Designing an antibody Fv against a CdiA nuclease domain

The site posed a problem of mixed chemistry: acidic and basic side chains lay among hydrophobic ones, on a surface built from helices, strands and loops. A binder had to cover the greasy parts while accommodating the polar groups beside them. The target was a bacterial tRNA nuclease CdiA C-terminal domain-containing protein, possibly just one domain of it. All structures and outcomes here are model predictions, plausible but unverified by experiment.

Target sequence: MAKSKGKILPNGVVLENHEMATVVFLTELGYDIELIPPSRIEGLRSPDIRMLEIAWEIKTPKGSSRWTIENQFRRAVKQSSHLVFDARRLKMPSGKIIREVSKQFYHFKGIKRLMLITKQGDLVDFEK

Starting Fv: VH: DVQLQESGPGLVKPSQSLSLTCTVTGYSITSGYSWNWIRQFPGNELEWMGYIFYTGYTLYNPSLKSRISITRDTSKNQFFLQLNPVTTEDTATYYCARPAPNNLQLAYWGQGTLVTVSA VL: DIKMTQSPSLMSASPGEKVTMTCSASSSIDDVYWYQQKPRSSPKPWIYLTDMLESGVPARFSGSGSGTSYSLTISSMEAEDAATYYCQQKYNGRYTFGAGTKLEIK

Folding the sequences together gives this model.
Amino acid sequence: MAKSKGKILPNGVVLENHEMATVVFLTELGYDIELIPPSRIEGLRSPDIRMLEIAWEIKTPKGSSRWTIENQFRRAVKQSSHLVFDARRLKMPSGKIIREVSKQFYHFKGIKRLMLITKQGDLVDFEK
Amino acid sequence: DVQLQESGPGLVKPSQSLSLTCTVTGYSITSGYSWNWIRQFPGNELEWMGYIFYTGYTLYNPSLKSRISITRDTSKNQFFLQLNPVTTEDTATYYCARPAPNNLQLAYWGQGTLVTVSA
Amino acid sequence: DIKMTQSPSLMSASPGEKVTMTCSASSSIDDVYWYQQKPRSSPKPWIYLTDMLESGVPARFSGSGSGTSYSLTISSMEAEDAATYYCQQKYNGRYTFGAGTKLEIK
């Protein structure tokens, strides 16, 4: 009874490898995750997962520029108020990533909660 | 106002089990964060022992692996440390702690409780 | 597993002196966290993300470093700064502390 992995409800959804790596990381921490099928309505974007009974968007950026993080937030605020940001593919030091993510999180009013996966395999949870 | 308070026996005999309780007020241990145990030896050295995450996931210091168990009672908003078996080398002040919002630093600590392991 | 080594283990400084203590990691890390501890008290968060002062920490404190080498500096020692300072890193959810530097006032 110490701990157990969270469950994944796949709903027939096939994620990119790096997005699935994000989901696996979260389930290893005990989160139950439901994959959300893409919207059938033209032009309407659906969130990627349901977790903690909330719909979340997953961002797994790749790159080395601090503008990469800012651009992800500008897109994300149009998609969801709840964001999982997986920084493990960024080519930046983890401290700089945490500082920039914190700055952007508090700058954008439309984002209420953000879970950051750091390059060191830690979860930093931002909530307003 | 988040507060953490350690409690438990101050004296334990070698080969027996050490059991401590951390009582949390001002925040639900199922709502967020990791809920950590740290100990400080008589020489002032600090050792992180492990945590229970708010999801129920546990992570332990490998140096303690088969001897440590961290559990919780969510209805009482408490989490527990069990270390079994103990030796005199487990004599330490035991703290429970929670990280700050939005960073990894352990920001909220209990006052600590001294546990002496002696025959 | 990453080992944190603090140096020196004990030092003294007169009021007004510049104080520097170091924290070394056995392999490259991204950031260090510092705690101040006074006798009969729990450790207190002091510096986060290598160089960010916690609220209420005097401006005479600073942190720096990268890779395997980090330091805490007090630009001008005051009596209230006498304490033990611990560095800490976190990796894969695990916290690792240095053994501490005890700083005494002369």

Binder residues carry H: or L: for the heavy or light chain, numbered sequentially along each, and unprefixed residues belong to the target. Each variant was made from the baseline, the best design up to that point, and compared with it.

At the outset, CDR-H2 lay against Leu29 and Tyr31, and CDR-H3 against the strand running from Asp122 to Phe126. CDR-L1 and CDR-L2 met the helix bearing Ser94 and Arg99, while CDR-L3 met Gln120 and Asp122.

1. In the variant combining H:N102R, L:D30T and L:N92G, the predicted interaction with the target was greatly weakened. H:Asn102 in CDR-H3 had hydrogen-bonded to Tyr106 and rested on Phe126. L:Asp30 in CDR-L1 had hydrogen-bonded to the Ser94 backbone and Gln120, and L:Asn92 in CDR-L3 had paired backbones with Gln120. The model could not place the variant reliably, so its contacts were unknown and no single edit could be blamed. The starting design remained the baseline.

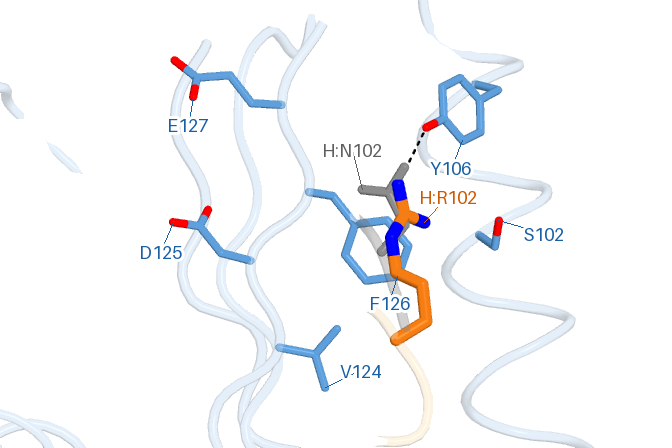
H:N102R near Tyr106, Asp125 and Phe126, with the old side chain gray, the new one orange and target residues blue, as in all the close-ups. Throughout, dashed lines are the polar contacts of just the one model drawn; the text follows the consensus of the predictions, so the two can differ.

2. H:N102G alone was predicted to stabilize the complex. The asparagine's contacts with Tyr106 and Phe126 went, but the glycine made a main-chain hydrogen bond with the Asp125 backbone, and H:Tyr54 picked up Leu52. Removing the side chain probably let the loop settle more comfortably against the strand. This variant became the baseline.

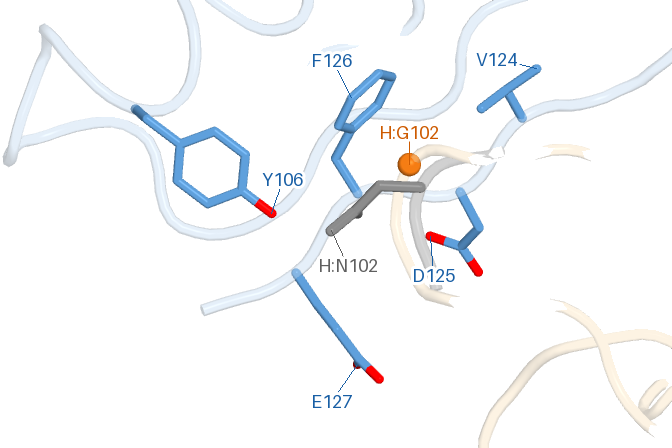
H:N102G beside Tyr106, Asp125 and Phe126.

3. With H:P101V, predicted binding stayed put. The CDR-H3 proline had grazed Asp125, and valine brushed Tyr106, Phe126 and Glu127 as well, without seating firmly on any. Elsewhere H:Tyr57 gained contact with Lys3, and L:Asp30 stopped packing against Gln120. Such glancing contacts apparently added little, and the edit was not kept.

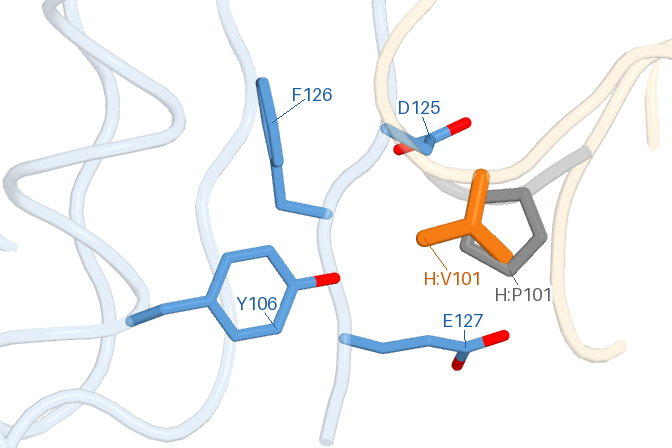
H:P101V near Tyr106, Asp125, Phe126 and Glu127.

4. In the H:L104D variant, the modelled interaction was much weaker. This CDR-H3 leucine had lain against Asp122 and Val124. Aspartate gave up that packing and set a negative charge close to Asp122, while L:Asp30 lost a hydrogen bond to Ser94. Lost hydrophobic cover and repulsion were plausible costs in this particular background. The baseline stood.

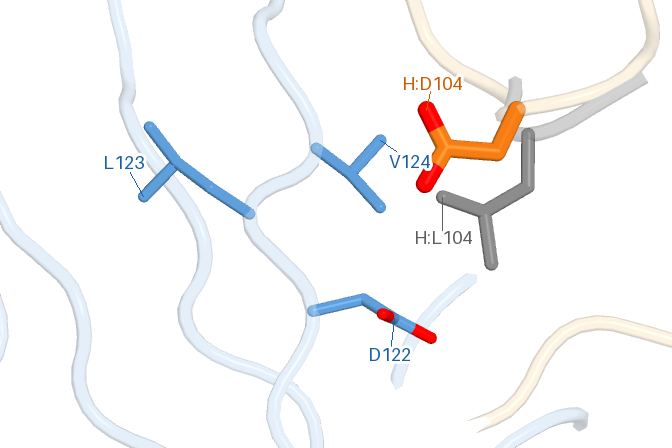
H:L104D next to Asp122, Leu123 and Val124.

5. Together, H:F53I, H:Y54E and H:L104D stabilized the predicted complex. In CDR-H2, H:Phe53 had packed against Leu29, Tyr31 and Leu123, whereas isoleucine only skimmed the first two. H:Glu54 kept the tyrosine's hydrogen bond to Tyr31 and added a salt bridge to Arg113, though it also came near the like-charged Asp125. H:Tyr33 gained a backbone hydrogen bond to Asp125. H:Asp104 still faced Asp122, so the CDR-H2 pair evidently offset or altered its cost, perhaps through the salt bridge. All three edits entered the baseline.

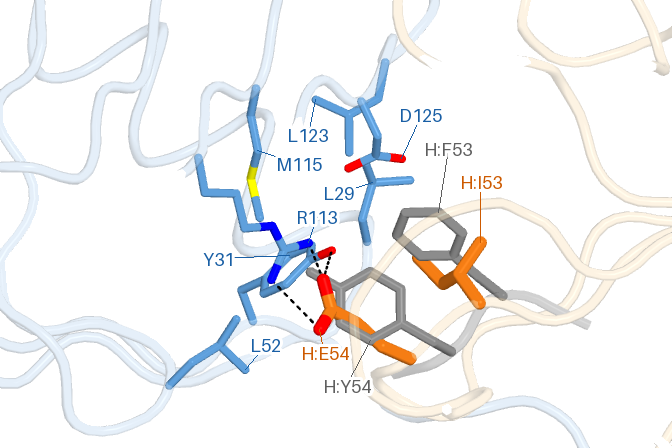
H:Y54E and H:F53I with Leu29, Tyr31, Arg113 and Asp125.

6. With L:N92K, binding was computed to hold about level. The asparagine had used its main chain to bond to Gln120 and Asp122. Lysine retained only the Asp122 bond and formed no salt bridge, so its charge seemed to have found no use. The baseline was unchanged.

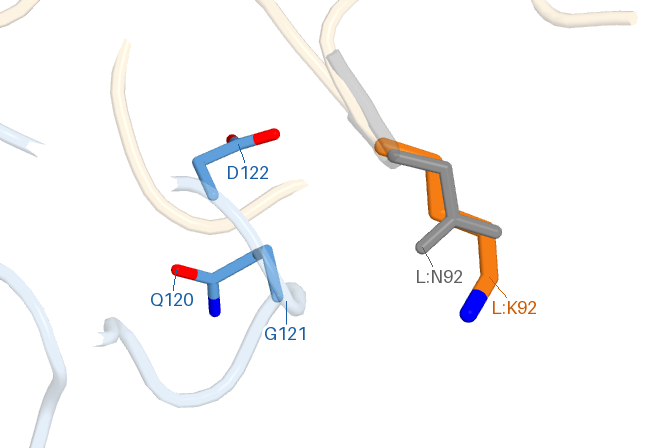
L:N92K beside Gln120, Gly121 and Asp122.

7. In the variant carrying H:P101V, L:D31V and L:Y91R, the predicted interaction was strengthened. H:Val101 now packed against Phe126, a good hydrophobic match that proline had not made. L:Val31 in CDR-L1 surrendered the aspartate's hydrogen bond to the Gly95 backbone and scarcely reached that residue. L:Arg91 in CDR-L3 lay on Gln120, as the tyrosine had. H:Tyr27 also gained a hydrogen bond to Glu127, and H:Ile53 settled onto Leu29. Since H:P101V had been neutral alone in an earlier background, the gain could not be assigned to it. All three were carried forward.

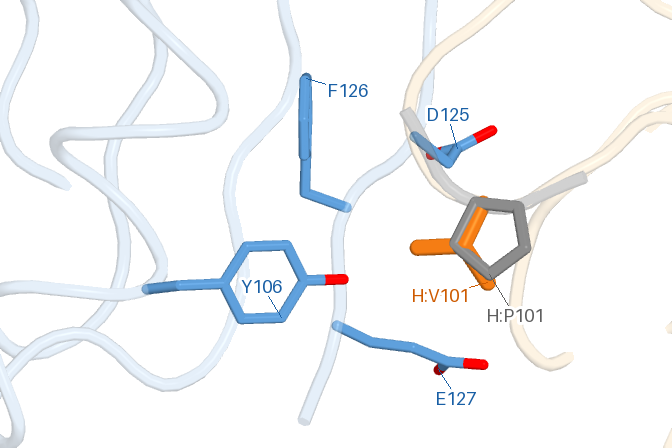
H:P101V with Tyr106, Asp125, Phe126 and Glu127.

8. H:S31P, L:V31L and L:K90R left the modelled complex about as stable as before. In CDR-H1, serine had grazed Arg113, while proline packed on Glu127. L:Leu31 reached Ser94, and L:Arg90 in CDR-L3 added to the lysine's packing a salt bridge with Asp122 and a hydrogen bond to the Leu123 backbone. However, H:Tyr33 lost its hold on Glu127, and L:Asp30 rearranged its contacts with Ser94 and Gln120. Gains and losses may have cancelled, and none of the edits was kept.

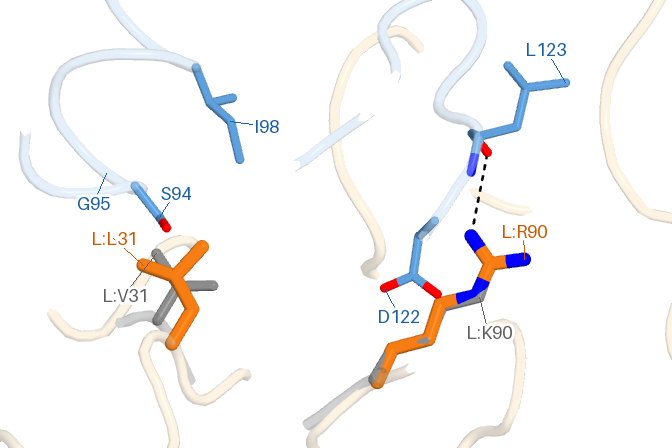
L:K90R and L:V31L with Ser94, Gly95, Asp122 and Leu123.

9. When H:V101P, H:N103H and H:D104L were made together, predicted binding hardly moved. Proline lost the packing on Phe126, and histidine only brushed Ile98 and Val124, much as asparagine had brushed Val124. Leucine removed the charge near Asp122 and again covered that residue and Val124. That relief may have balanced the loss at Phe126, although the edits could not be separated. The baseline was retained.

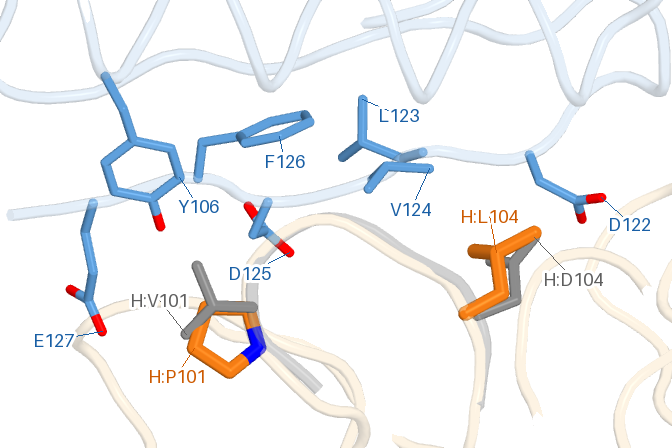
H:D104L and H:V101P along Asp122, Val124 and Phe126.

10. In the variant with H:T55W, H:D104I and L:R91N, the predicted interaction was sharply weakened. H:Thr55 in CDR-H2 had hydrogen-bonded to the Leu29 backbone and fitted against Gly30 and Tyr31. Tryptophan lay on Tyr31 and Leu52 but lacked that bond. H:Ile104 shed the negative charge yet hardly reached Val124, and L:Asn91 had only a faint touch on Gln120 and Asp122 in place of arginine's packing. Losing the threonine's snug polar fit was one possible cause, and new contacts from H:Ile53, H:Tyr57 and L:Asp30 did not compensate. The variant was dropped.

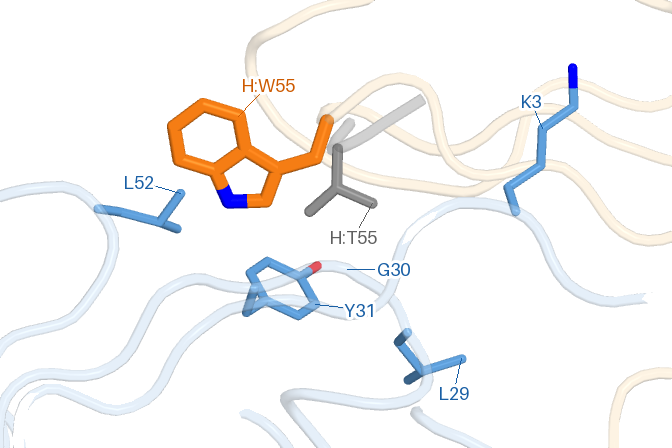
H:T55W near Leu29, Gly30, Tyr31 and Leu52.

11. H:S31Q, L:D30Y and L:G93R had essentially no net effect on the complex's predicted stability. H:Gln31, like the serine, made only marginal contact. L:Tyr30 exchanged hydrogen bonds to the Ser94 backbone and Gln120 for packing on those residues and Lys119. L:Arg93 in CDR-L3 kept the glycine's backbone bond to Asp122, adding a salt bridge to Glu28 and contact with Leu29. These additions may only have repaid the lost hydrogen bonds. The baseline stayed.

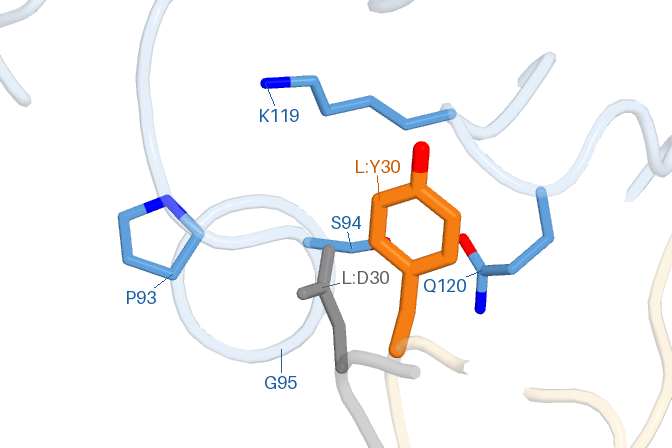
L:D30Y beside Ser94, Lys119 and Gln120.

12. With H:G102N, L:L49I and L:G93F, predicted binding fell steeply. H:Asn102 kept the backbone pairing with Asp125 and added packing on Phe126, so that pairing did not require glycine. L:Ile49 in CDR-L2 lay against Gly95, Ile98 and Arg99 but lost the leucine's backbone hydrogen bond to Arg99. L:Phe93 kept its bond to Asp122 and spread over Phe25, Leu29 and Gly121, while L:Asp30 lost the Ser94 backbone. Undoing the helpful glycine probably contributed, but the contacts did not readily explain so large a fall. These edits were discarded.

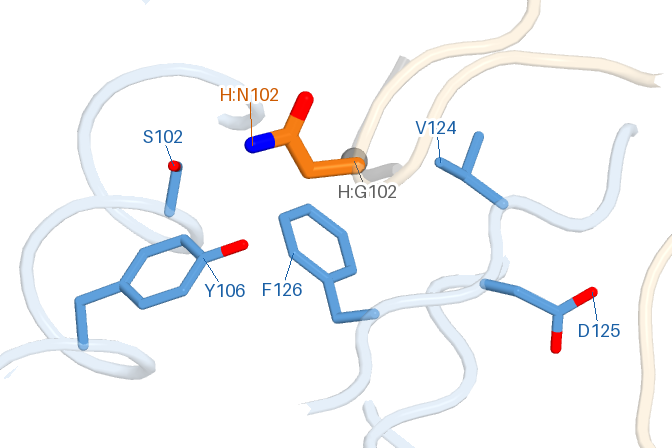
H:G102N near Tyr106, Asp125 and Phe126.

13. In the H:E54Y variant, the computed interaction was weakened. Glutamate had bridged to Arg113, hydrogen-bonded to Tyr31 and packed on Tyr31 and Leu52. Tyrosine kept only the Leu52 contact, and a new backbone hydrogen bond from H:Ser31 to Arg113 did not make up the difference. This lone reversal suggested that the carboxylate suited the spot better than the ring did. H:Glu54 stayed in the baseline.

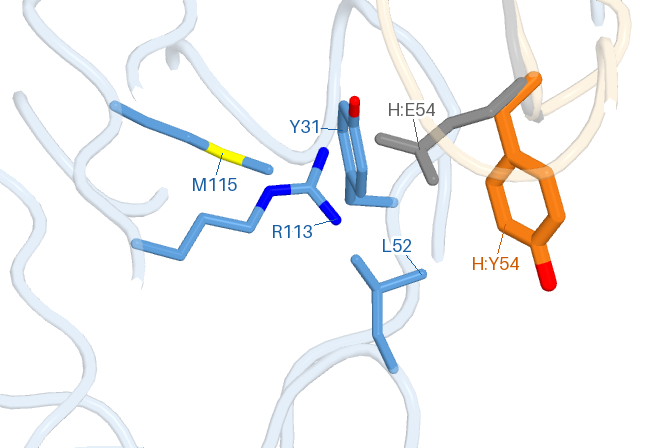
H:E54Y with Tyr31, Leu52 and Arg113.

14. H:T55E, H:G102M and L:V31E were predicted to destabilize the complex severely. They replaced the threonine bonded to Leu29, the glycine paired with Asp125 and the valine just reaching Gly95. No trustworthy arrangement of the complex emerged, so new contacts could not be read. Crowding at H:102 or loss of the threonine's bond would have fitted earlier results, but neither was isolated. The baseline held.

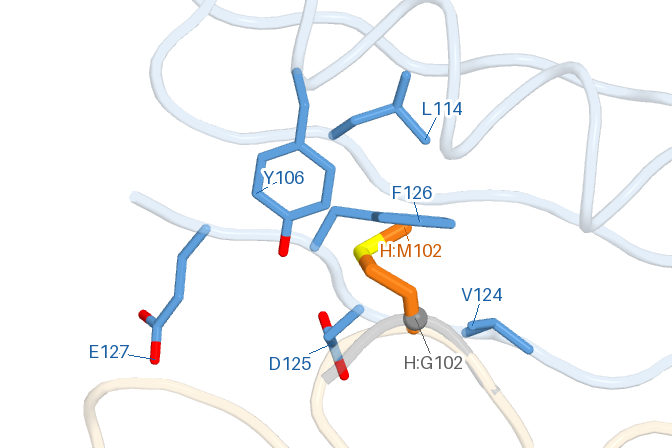
H:G102M near Tyr106, Asp125 and Phe126, with the variant superimposed on the baseline's pose.

The best design overall was variant 7, carrying H:F53I, H:Y54E, H:P101V, H:N102G, H:L104D, L:D31V and L:Y91R. It was predicted to bind far better than the start, with a confidently modelled interface.

Final Fv: VH: DVQLQESGPGLVKPSQSLSLTCTVTGYSITSGYSWNWIRQFPGNELEWMGYIIETGYTLYNPSLKSRISITRDTSKNQFFLQLNPVTTEDTATYYCARPAVGNDQLAYWGQGTLVTVSA VL: DIKMTQSPSLMSASPGEKVTMTCSASSSIDVVYWYQQKPRSSPKPWIYLTDMLESGVPARFSGSGSGTSYSLTISSMEAEDAATYYCQQKRNGRYTFGAGTKLEIK

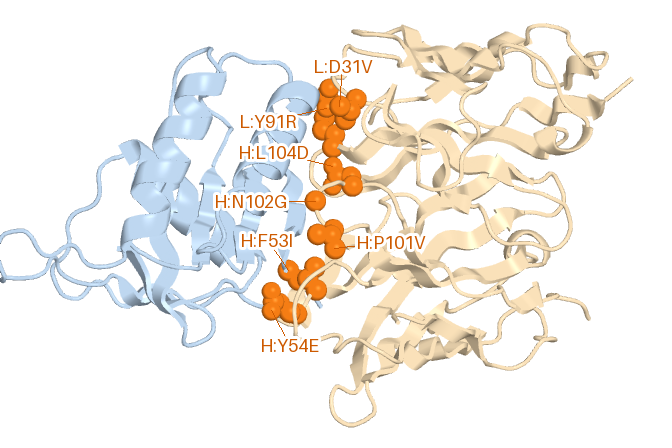
The whole final complex, with the target pale blue, the binder pale orange and side chains differing from the start shown as orange spheres.

The predictions favored a binder that followed the Asp122 to Glu127 strand closely. The firmest preferences, each tested alone, were glycine over asparagine at H:102, against the Asp125 backbone, and glutamate over tyrosine at H:54, between Arg113 and Tyr31. Less directly, they favored a small hydrogen-bonding side chain at H:55 for the Leu29 backbone, and modest hydrophobes at H:53 and H:101 for Leu29 and Phe126. H:Tyr27 and H:Tyr33 held Glu127. On the light chain, L:Asp30 held Ser94 and Gln120, L:Leu49 and the acidic L:Asp51 held Arg99, and the main chain at L:92 and L:93 bonded to Asp122 while tolerating basic side chains.

The predictions argued against enlarging H:102 or replacing H:Thr55, though the evidence at H:55 came only from combined edits. Aspartate at H:104 also called for caution, since it was costly alone and was carried forward only in company. Extra packing or salt bridges brought no predicted gain in the later variants that gave up existing hydrogen bonds to obtain them.